# Designing a minibinder against a streptococcal DUF3990 protein

The target is a DUF3990 domain-containing protein from Streptococcus, possibly just one domain of it.

Target sequence: MKLYHYSTFENFPSIQKEGLKIGSDGFVYLAESHELARAFAYFYGLQAYALFEVDIEPNEISESTDHNAEYFKGLTQKTSAKCYISEHNIPADRVKFIDMFWV

Starting minibinder sequence: QEFEFVFKGKSADQVEAYEEILEAMLENLFRNGVIDEDEEVELDFEYKKKGKKFELTLEVTASNAAPIKERFSEFRDRVRALQ

Structure prediction before any mutation:
């Protein structure tokens, strides 16, 4: 399945070479849609960010409920705002750069 | 057509990231059909260090310069805004 990840552009080379590494909390966070990932970048106040598409299997991830889904449904104008976590690093060959975005 | 950009950073890793992003953004312009695959584009990168400051100079030579110039200018402006 295809999920989406935003990052600071400073992390771009590491992501392209090594993929997505679990953070200090032990997870890689993935959004169900392109729009949701961008909404999170906006919510955290990022002025510029890189957007990635991640190819991953459902058995490699778990659904996250740590966010306010109703707020993000409103922000994206969607009926769903699901997020997922991976407890493992995601190799670079599963990660595709989409584009740079800015406010 | 030829044009130039200068990117400033606090480390060698930061300015190297700018180069990798610029190359990927160009690849996206080809992939999205904004620039035809037979159009000629040349990117020439030069690194400089001045004390604690790092600079990346980019010279672009392109047959279809406008879309490249627009996207790269937007990125430069965002990089400057974060400094």

All structures and outcomes here are computed predictions, and none is an experimental measurement.

## Valine in place of Gln14 and Ala17, alanine in place of Glu74

Problem. Binder positions 14 and 17 lie in its first helix, and 74 in its second. How does this less polar mutant compare with its parent, the starting design?

Solution. The two come out about level in the prediction. Neither has a reliable placement on the target, so there are no contacts to compare. The parent stays.

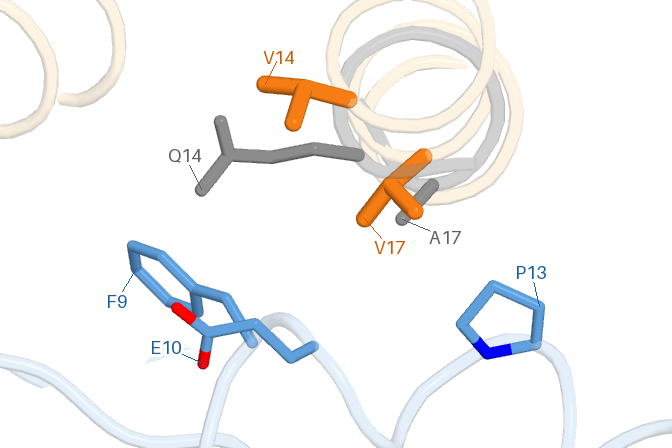
Valine at binder positions 14 and 17 near the target's Phe9, Glu10 and Pro13, with old side chains gray, new ones orange and target residues blue. Throughout, dashed lines are the polar contacts of just the one model drawn; a bond that most other predictions lack is treated as absent in the text.

## Alanine in place of Tyr18, glutamine in place of Glu74, leucine in place of Arg78

Problem. What follows when the binder's first helix loses an aromatic ring and its second loses two charges?

Solution. This mutant comes out behind and is dropped. Its position on the target is as uncertain as the parent's, so contacts cannot explain the loss, and no single mutation can be blamed.

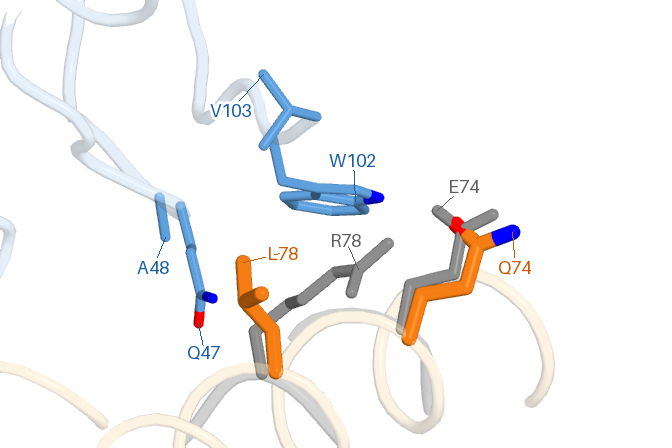
Leucine at binder position 78 and glutamine at 74, with the target's Gln47, Ala48, Trp102 and Val103.

## Isoleucine in place of Glu20, alanine in place of Glu74, methionine in place of Phe75

Problem. These mutations remove an acid from each binder helix and swap a ring in the second for a flexible chain. How does the mutant fare?

Solution. The prediction is about even, and the parent is kept. Unlike the parent, however, the mutant takes up a definite position. Its Ile20 rests against the target's Phe12 and Pro13, while its Ala74 and Met75 meet the target's Trp102. These nonpolar contacts bring no overall advantage here.

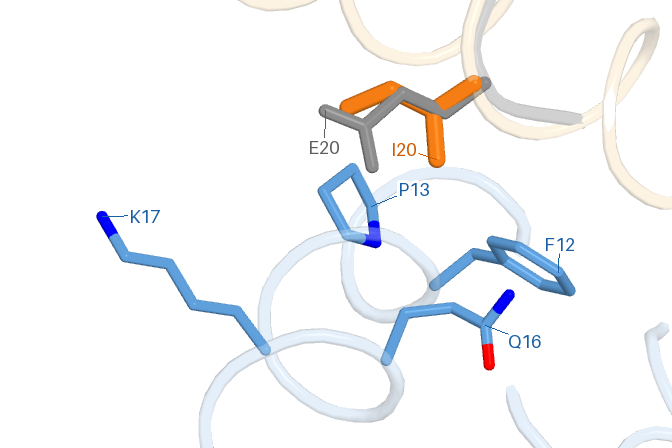
Isoleucine at binder position 20, with the target's Phe12, Pro13, Gln16 and Lys17.

## Histidine in place of Tyr18

Problem. What does a smaller, more polar ring do at this position in the binder's first helix?

Solution. The mutant falls behind in the prediction, so Tyr18 stays. Neither design docks convincingly, leaving no contacts to account for the result. Both mutants lacking this tyrosine have lost ground, which may mean it supports the binder's own fold.

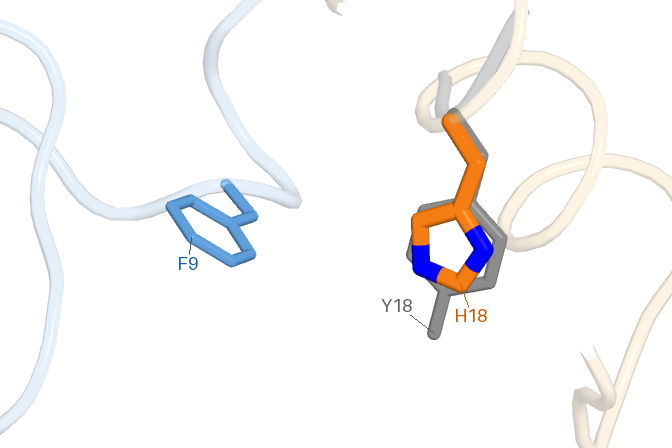
Histidine at binder position 18, with the target's Phe9.

## Glutamate in place of Arg31

Problem. What is the effect of turning a positive charge negative in the binder's first helix?

Solution. The mutant comes out ahead and becomes the parent. Where the starting design has no settled placement, this one docks with Glu31 in a salt bridge to the target's Lys96. Arginine would probably repel that lysine, so reversing the charge plausibly helps the helix find its place.

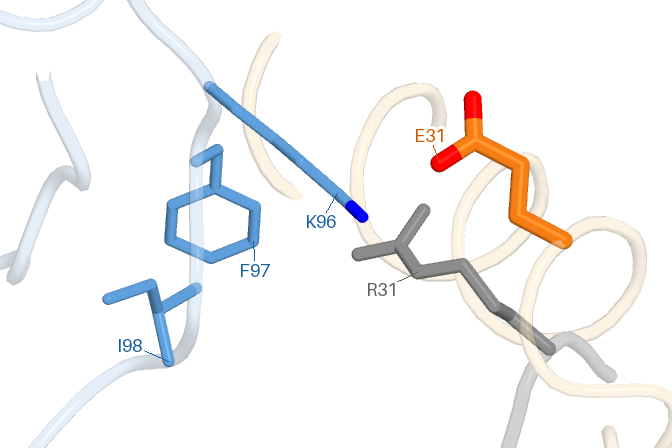
Glutamate at binder position 31, with the target's Lys96, Phe97 and Ile98.

## Alanine in place of Glu20

Problem. In the parent, Glu20 of the first helix lies against the target's Phe12 and Pro13. What happens when it shrinks to a methyl group?

Solution. The prediction puts this mutant far ahead, and it is the new parent. Ala20 touches the same target residues, and the binder's Val79, in the second helix, now reaches the target's Trp102. Phenylalanine and proline offer a carboxylate no good partner. Alanine likely avoids the cost of burying that charge and lets the helices sit closer to the target.

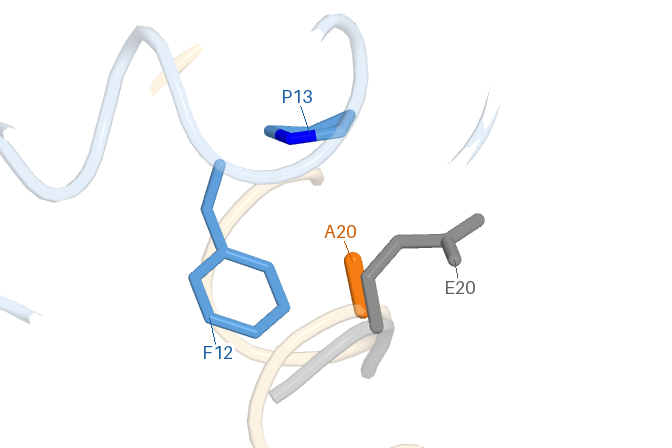
Alanine at binder position 20, with the target's Phe12 and Pro13.

## Lysine in place of Arg78

Problem. Arg78, in the binder's second helix, leans on the target's Trp102. Does the choice of basic residue matter?

Solution. The mutant comes out level, and arginine is retained. Lysine makes the same contact. Both have a long aliphatic stem and a positive tip, which suit the face of a tryptophan ring and may explain the tie.

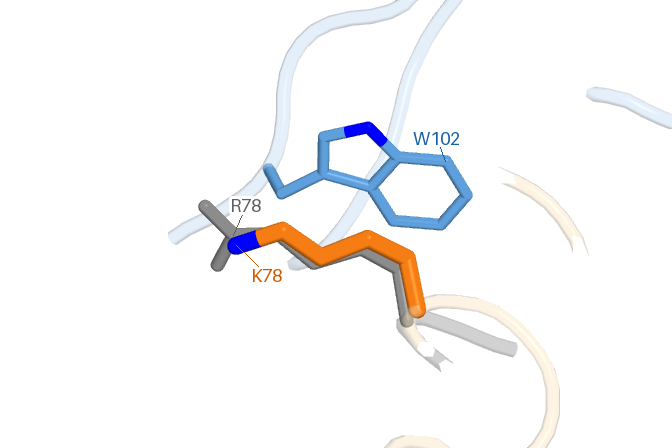
Lysine at binder position 78, with the target's Trp102.

## Leucine in place of Ile21, aspartate in place of Glu59 and Glu74

Problem. The binder's first helix receives an isomer, while acids in its third strand and second helix are shortened. What is the combined result?

Solution. This mutant moves ahead in the prediction, and all three mutations carry forward. Ile21 contacts the target's Phe9, Phe12 and Met100; Leu21 keeps these and adds Phe97. Meanwhile the binder's Met25 loses touch with that same Phe97, and its Asn28 loses a hydrogen bond to the Phe97 backbone. Positions 59 and 74 make no lasting target contact before or after. Leucine, branching farther from the backbone, may fit this hydrophobic cluster better, but no mutant tests it alone.

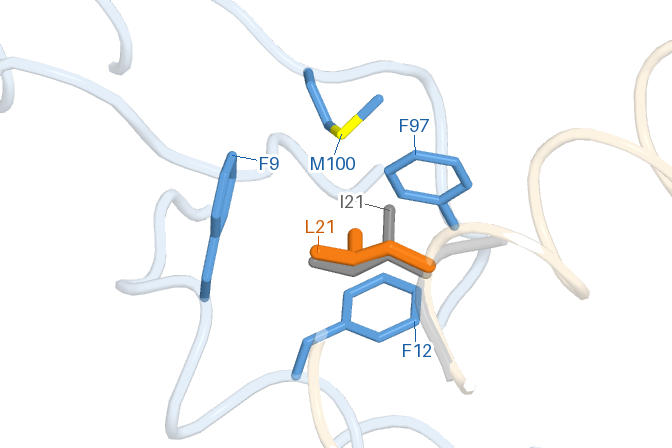
Leucine at binder position 21, with the target's Phe9, Phe12, Phe97 and Met100.

## Lysine in place of Glu39

Problem. How does the design respond to a charge reversal in a binder loop?

Solution. Little separates mutant and parent in the prediction, so Glu39 remains. Neither side chain engages the target consistently, which probably explains why the charge matters so little.

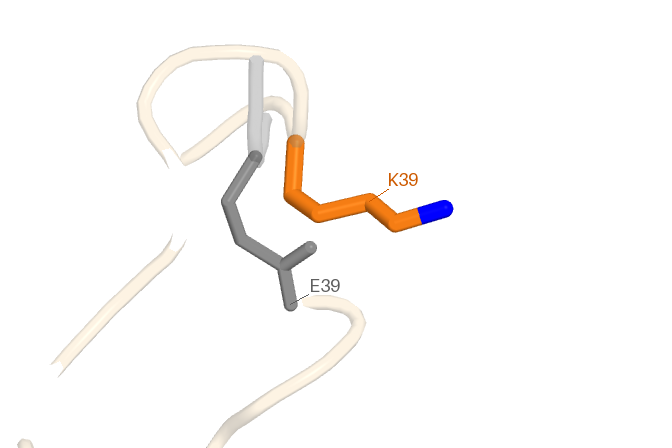
Lysine at binder position 39, with no target residue near enough to draw.

## Proline in place of Leu21

Problem. What does proline do at this hydrophobic contact in the binder's first helix?

Solution. It leaves the mutant far behind, and it is discarded. Leu21 nestles among the target's Phe9, Phe12, Phe97 and Met100, whereas the mutant has no dependable docking position. Proline lacks both leucine's reach and the backbone NH that a helix needs, so it probably empties the site and distorts the helix.

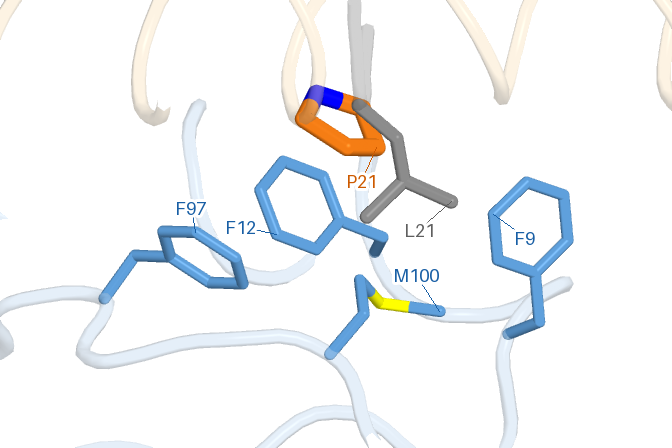
Proline at binder position 21, with the target's Phe9, Phe12, Phe97 and Met100.

## Phenylalanine in place of Leu21

Problem. How does a larger, aromatic side chain fare at the same binder position?

Solution. This mutant also comes out far behind, so leucine stays. The contacts with the target's Phe9, Phe12, Phe97 and Met100 give way to an uncertain placement. Phenylalanine is hydrophobic and compatible with a helix, so the likely trouble is shape: a rigid ring may not fit a space that accepts leucine or isoleucine.

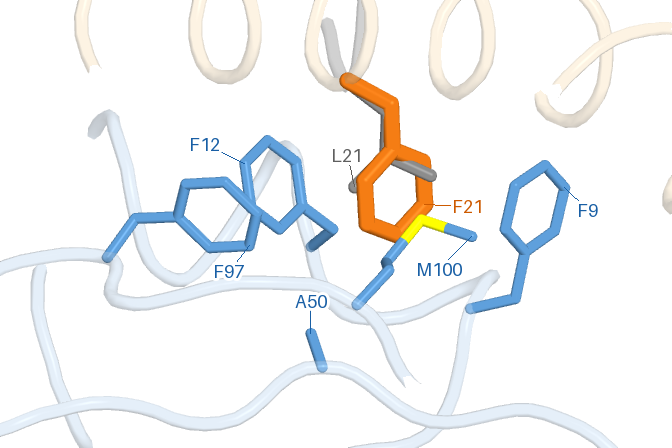
Phenylalanine at binder position 21, with the target's Phe9, Phe12, Ala50, Phe97 and Met100.

## Lysine in place of Asp13

Problem. What comes of replacing a short acid with a long base early in the binder's first helix?

Solution. The mutant comes out ahead in the prediction and takes over as parent. Asp13 has no persistent partner on the target, while Lys13 lies against the target's Glu10. No salt bridge is evident, but longer reach and a complementary charge could both contribute.

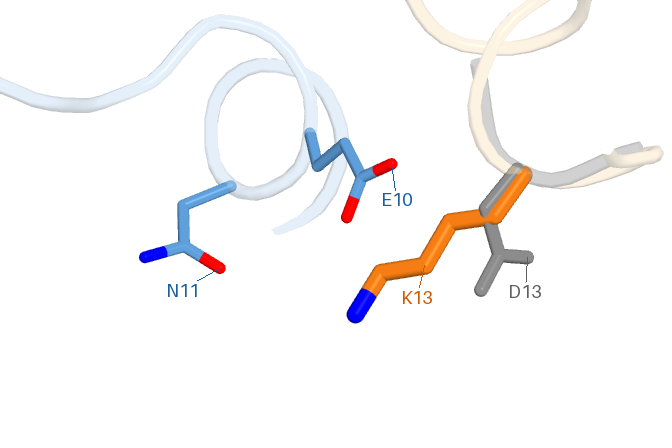
Lysine at binder position 13, with the target's Glu10 and Asn11.

## Lysine in place of Arg78, alongside Lys13

Problem. With Lys13 now in the parent, how does this exchange in the binder's second helix turn out?

Solution. Once more the prediction is a tie, and Arg78 is kept. Either residue rests on the target's Trp102, suggesting that this contact does not depend on arginine's guanidinium group.

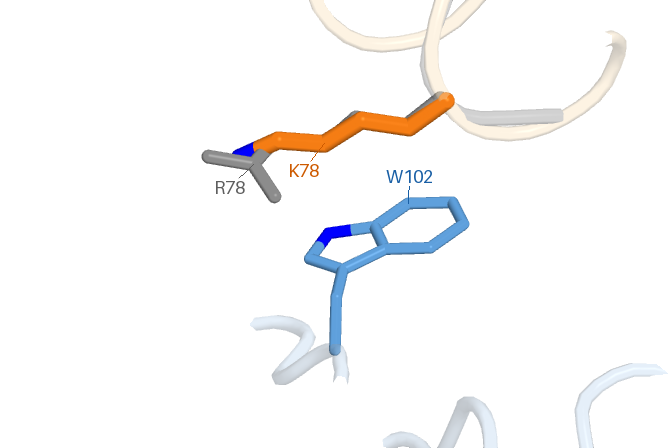
Lysine at binder position 78, beside the target's Trp102.

## Isoleucine in place of Val79

Problem. What does an extra carbon do at this position in the binder's second helix?

Solution. The mutant finishes roughly level, so valine stays. Val79 touches the target's Trp102, and isoleucine reaches the target's Phe9 as well. There seems to be room for the larger side chain, but an added contact need not improve a design.

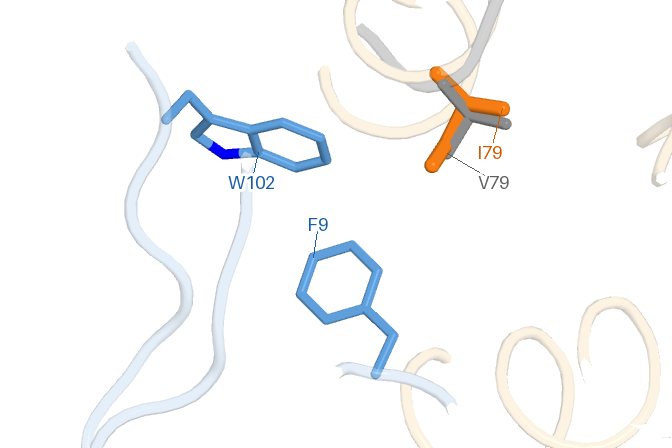
Isoleucine at binder position 79, with the target's Phe9 and Trp102.

## Tyrosine in place of Arg78

Problem. How does the binder's second helix fare with an aromatic ring facing the target's Trp102?

Solution. The prediction places this mutant far behind, and it is set aside. Tyr78 keeps arginine's contact with Trp102 and adds the target's Phe9 and Ala48, while the binder's Asn28 gains a contact with the target's Phe97. However, the binder's Ala17, Leu21 and Val79 part from the target's Phe9, Phe97 and Trp102, respectively. The ring appears to wedge in and displace both helices, something flexible arginine and lysine may avoid.

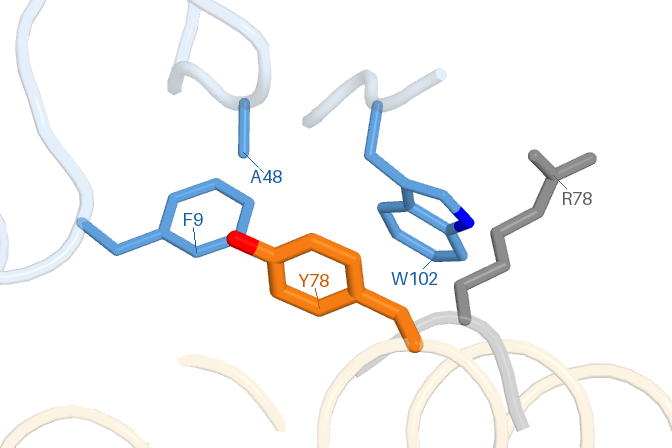
Tyrosine at binder position 78, with the target's Phe9, Ala48 and Trp102.

## Isoleucine in place of Ala20

Problem. What happens when this nonpolar side chain in the binder's first helix grows larger?

Solution. The mutant comes out behind, and Ala20 is retained. Isoleucine touches the target's Phe12 and Pro13, as alanine does, and extends to its Gln16, but the binder's Ala17 loses contact with the target's Phe9. The bulk may prop the helix away. Since alanine beats both glutamate and isoleucine, small size seems to matter here, beyond lack of charge.

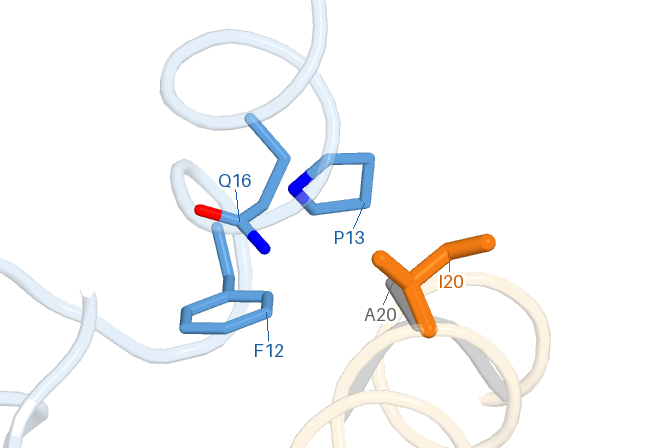
Isoleucine at binder position 20, with the target's Phe12, Pro13 and Gln16.

## Alanine in place of Lys13, lysine in place of Ala17, isoleucine in place of Arg78

Problem. A lysine moves one turn along the binder's first helix, and the second helix loses a charge. What is the result?

Solution. This mutant trails far behind in the prediction and is not kept. In the parent, Lys13 meets the target's Glu10, Ala17 its Phe9 and Pro13, and Arg78 its Trp102. The mutant has no trustworthy placement at all. A long, charged residue at 17 could crowd a nonpolar patch, but the three mutations cannot be judged separately.

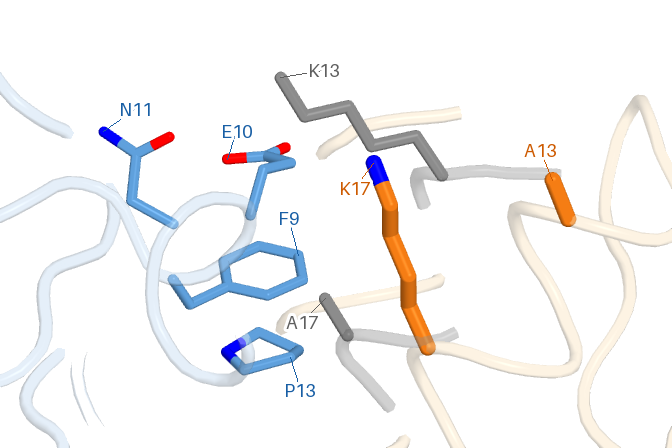
Lysine at binder position 17 and alanine at 13, with the target's Phe9, Glu10, Asn11 and Pro13.

## The resulting design

The best design carries Lys13, Ala20, Leu21, Glu31, Asp59 and Asp74. It comes out far ahead of the start, with a confidently predicted interface.

Its sequence: QEFEFVFKGKSAKQVEAYEALLEAMLENLFENGVIDEDEEVELDFEYKKKGKKFELTLDVTASNAAPIKERFSDFRDRVRALQ

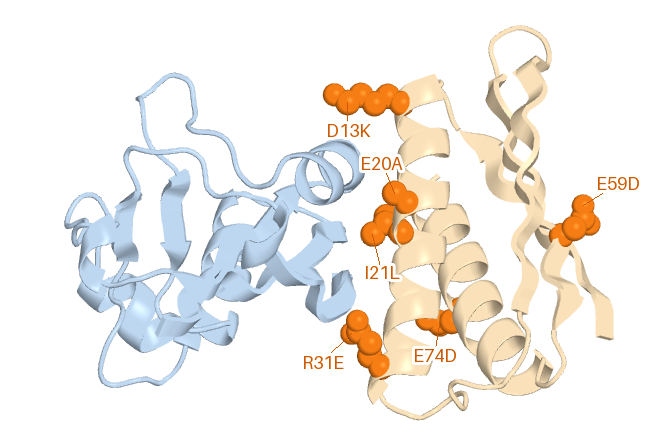
The whole final complex, with the target pale blue, the binder pale orange and side chains that differ from the start as orange spheres.

## What this target wants from a binder

The predictions favor two helices laid across a largely hydrophobic surface. On the binder's first helix, leucine at 21 sits among the target's Phe9, Phe12, Phe97 and Met100. Small alanines at 17, 20 and 24 cover the target's Phe9, Phe12, Pro13 and Phe97, and the binder's Met25 meets the target's Met100. The second helix surrounds the target's Trp102 with Phe75, Arg78, Val79 and Leu82. Arginine or lysine serves at 78, and valine or isoleucine at 79.

Around this core, the predictions favor complementary charges: lysine at binder position 13 near the target's Glu10, and glutamate at 31, although its salt bridge to the target's Lys96 is not among the final contacts. The binder's Arg71 forms a salt bridge with the target's Asp99, and its Asn28 hydrogen-bonds to the backbone of the target's Ile98, though neither is tested by mutation.

The predictions disfavor proline or phenylalanine at binder position 21, glutamate or isoleucine at 20, tyrosine at 78, and histidine in place of Tyr18. Overall, they favor side chains sized to let both helices sit close over larger ones that reach more of the target.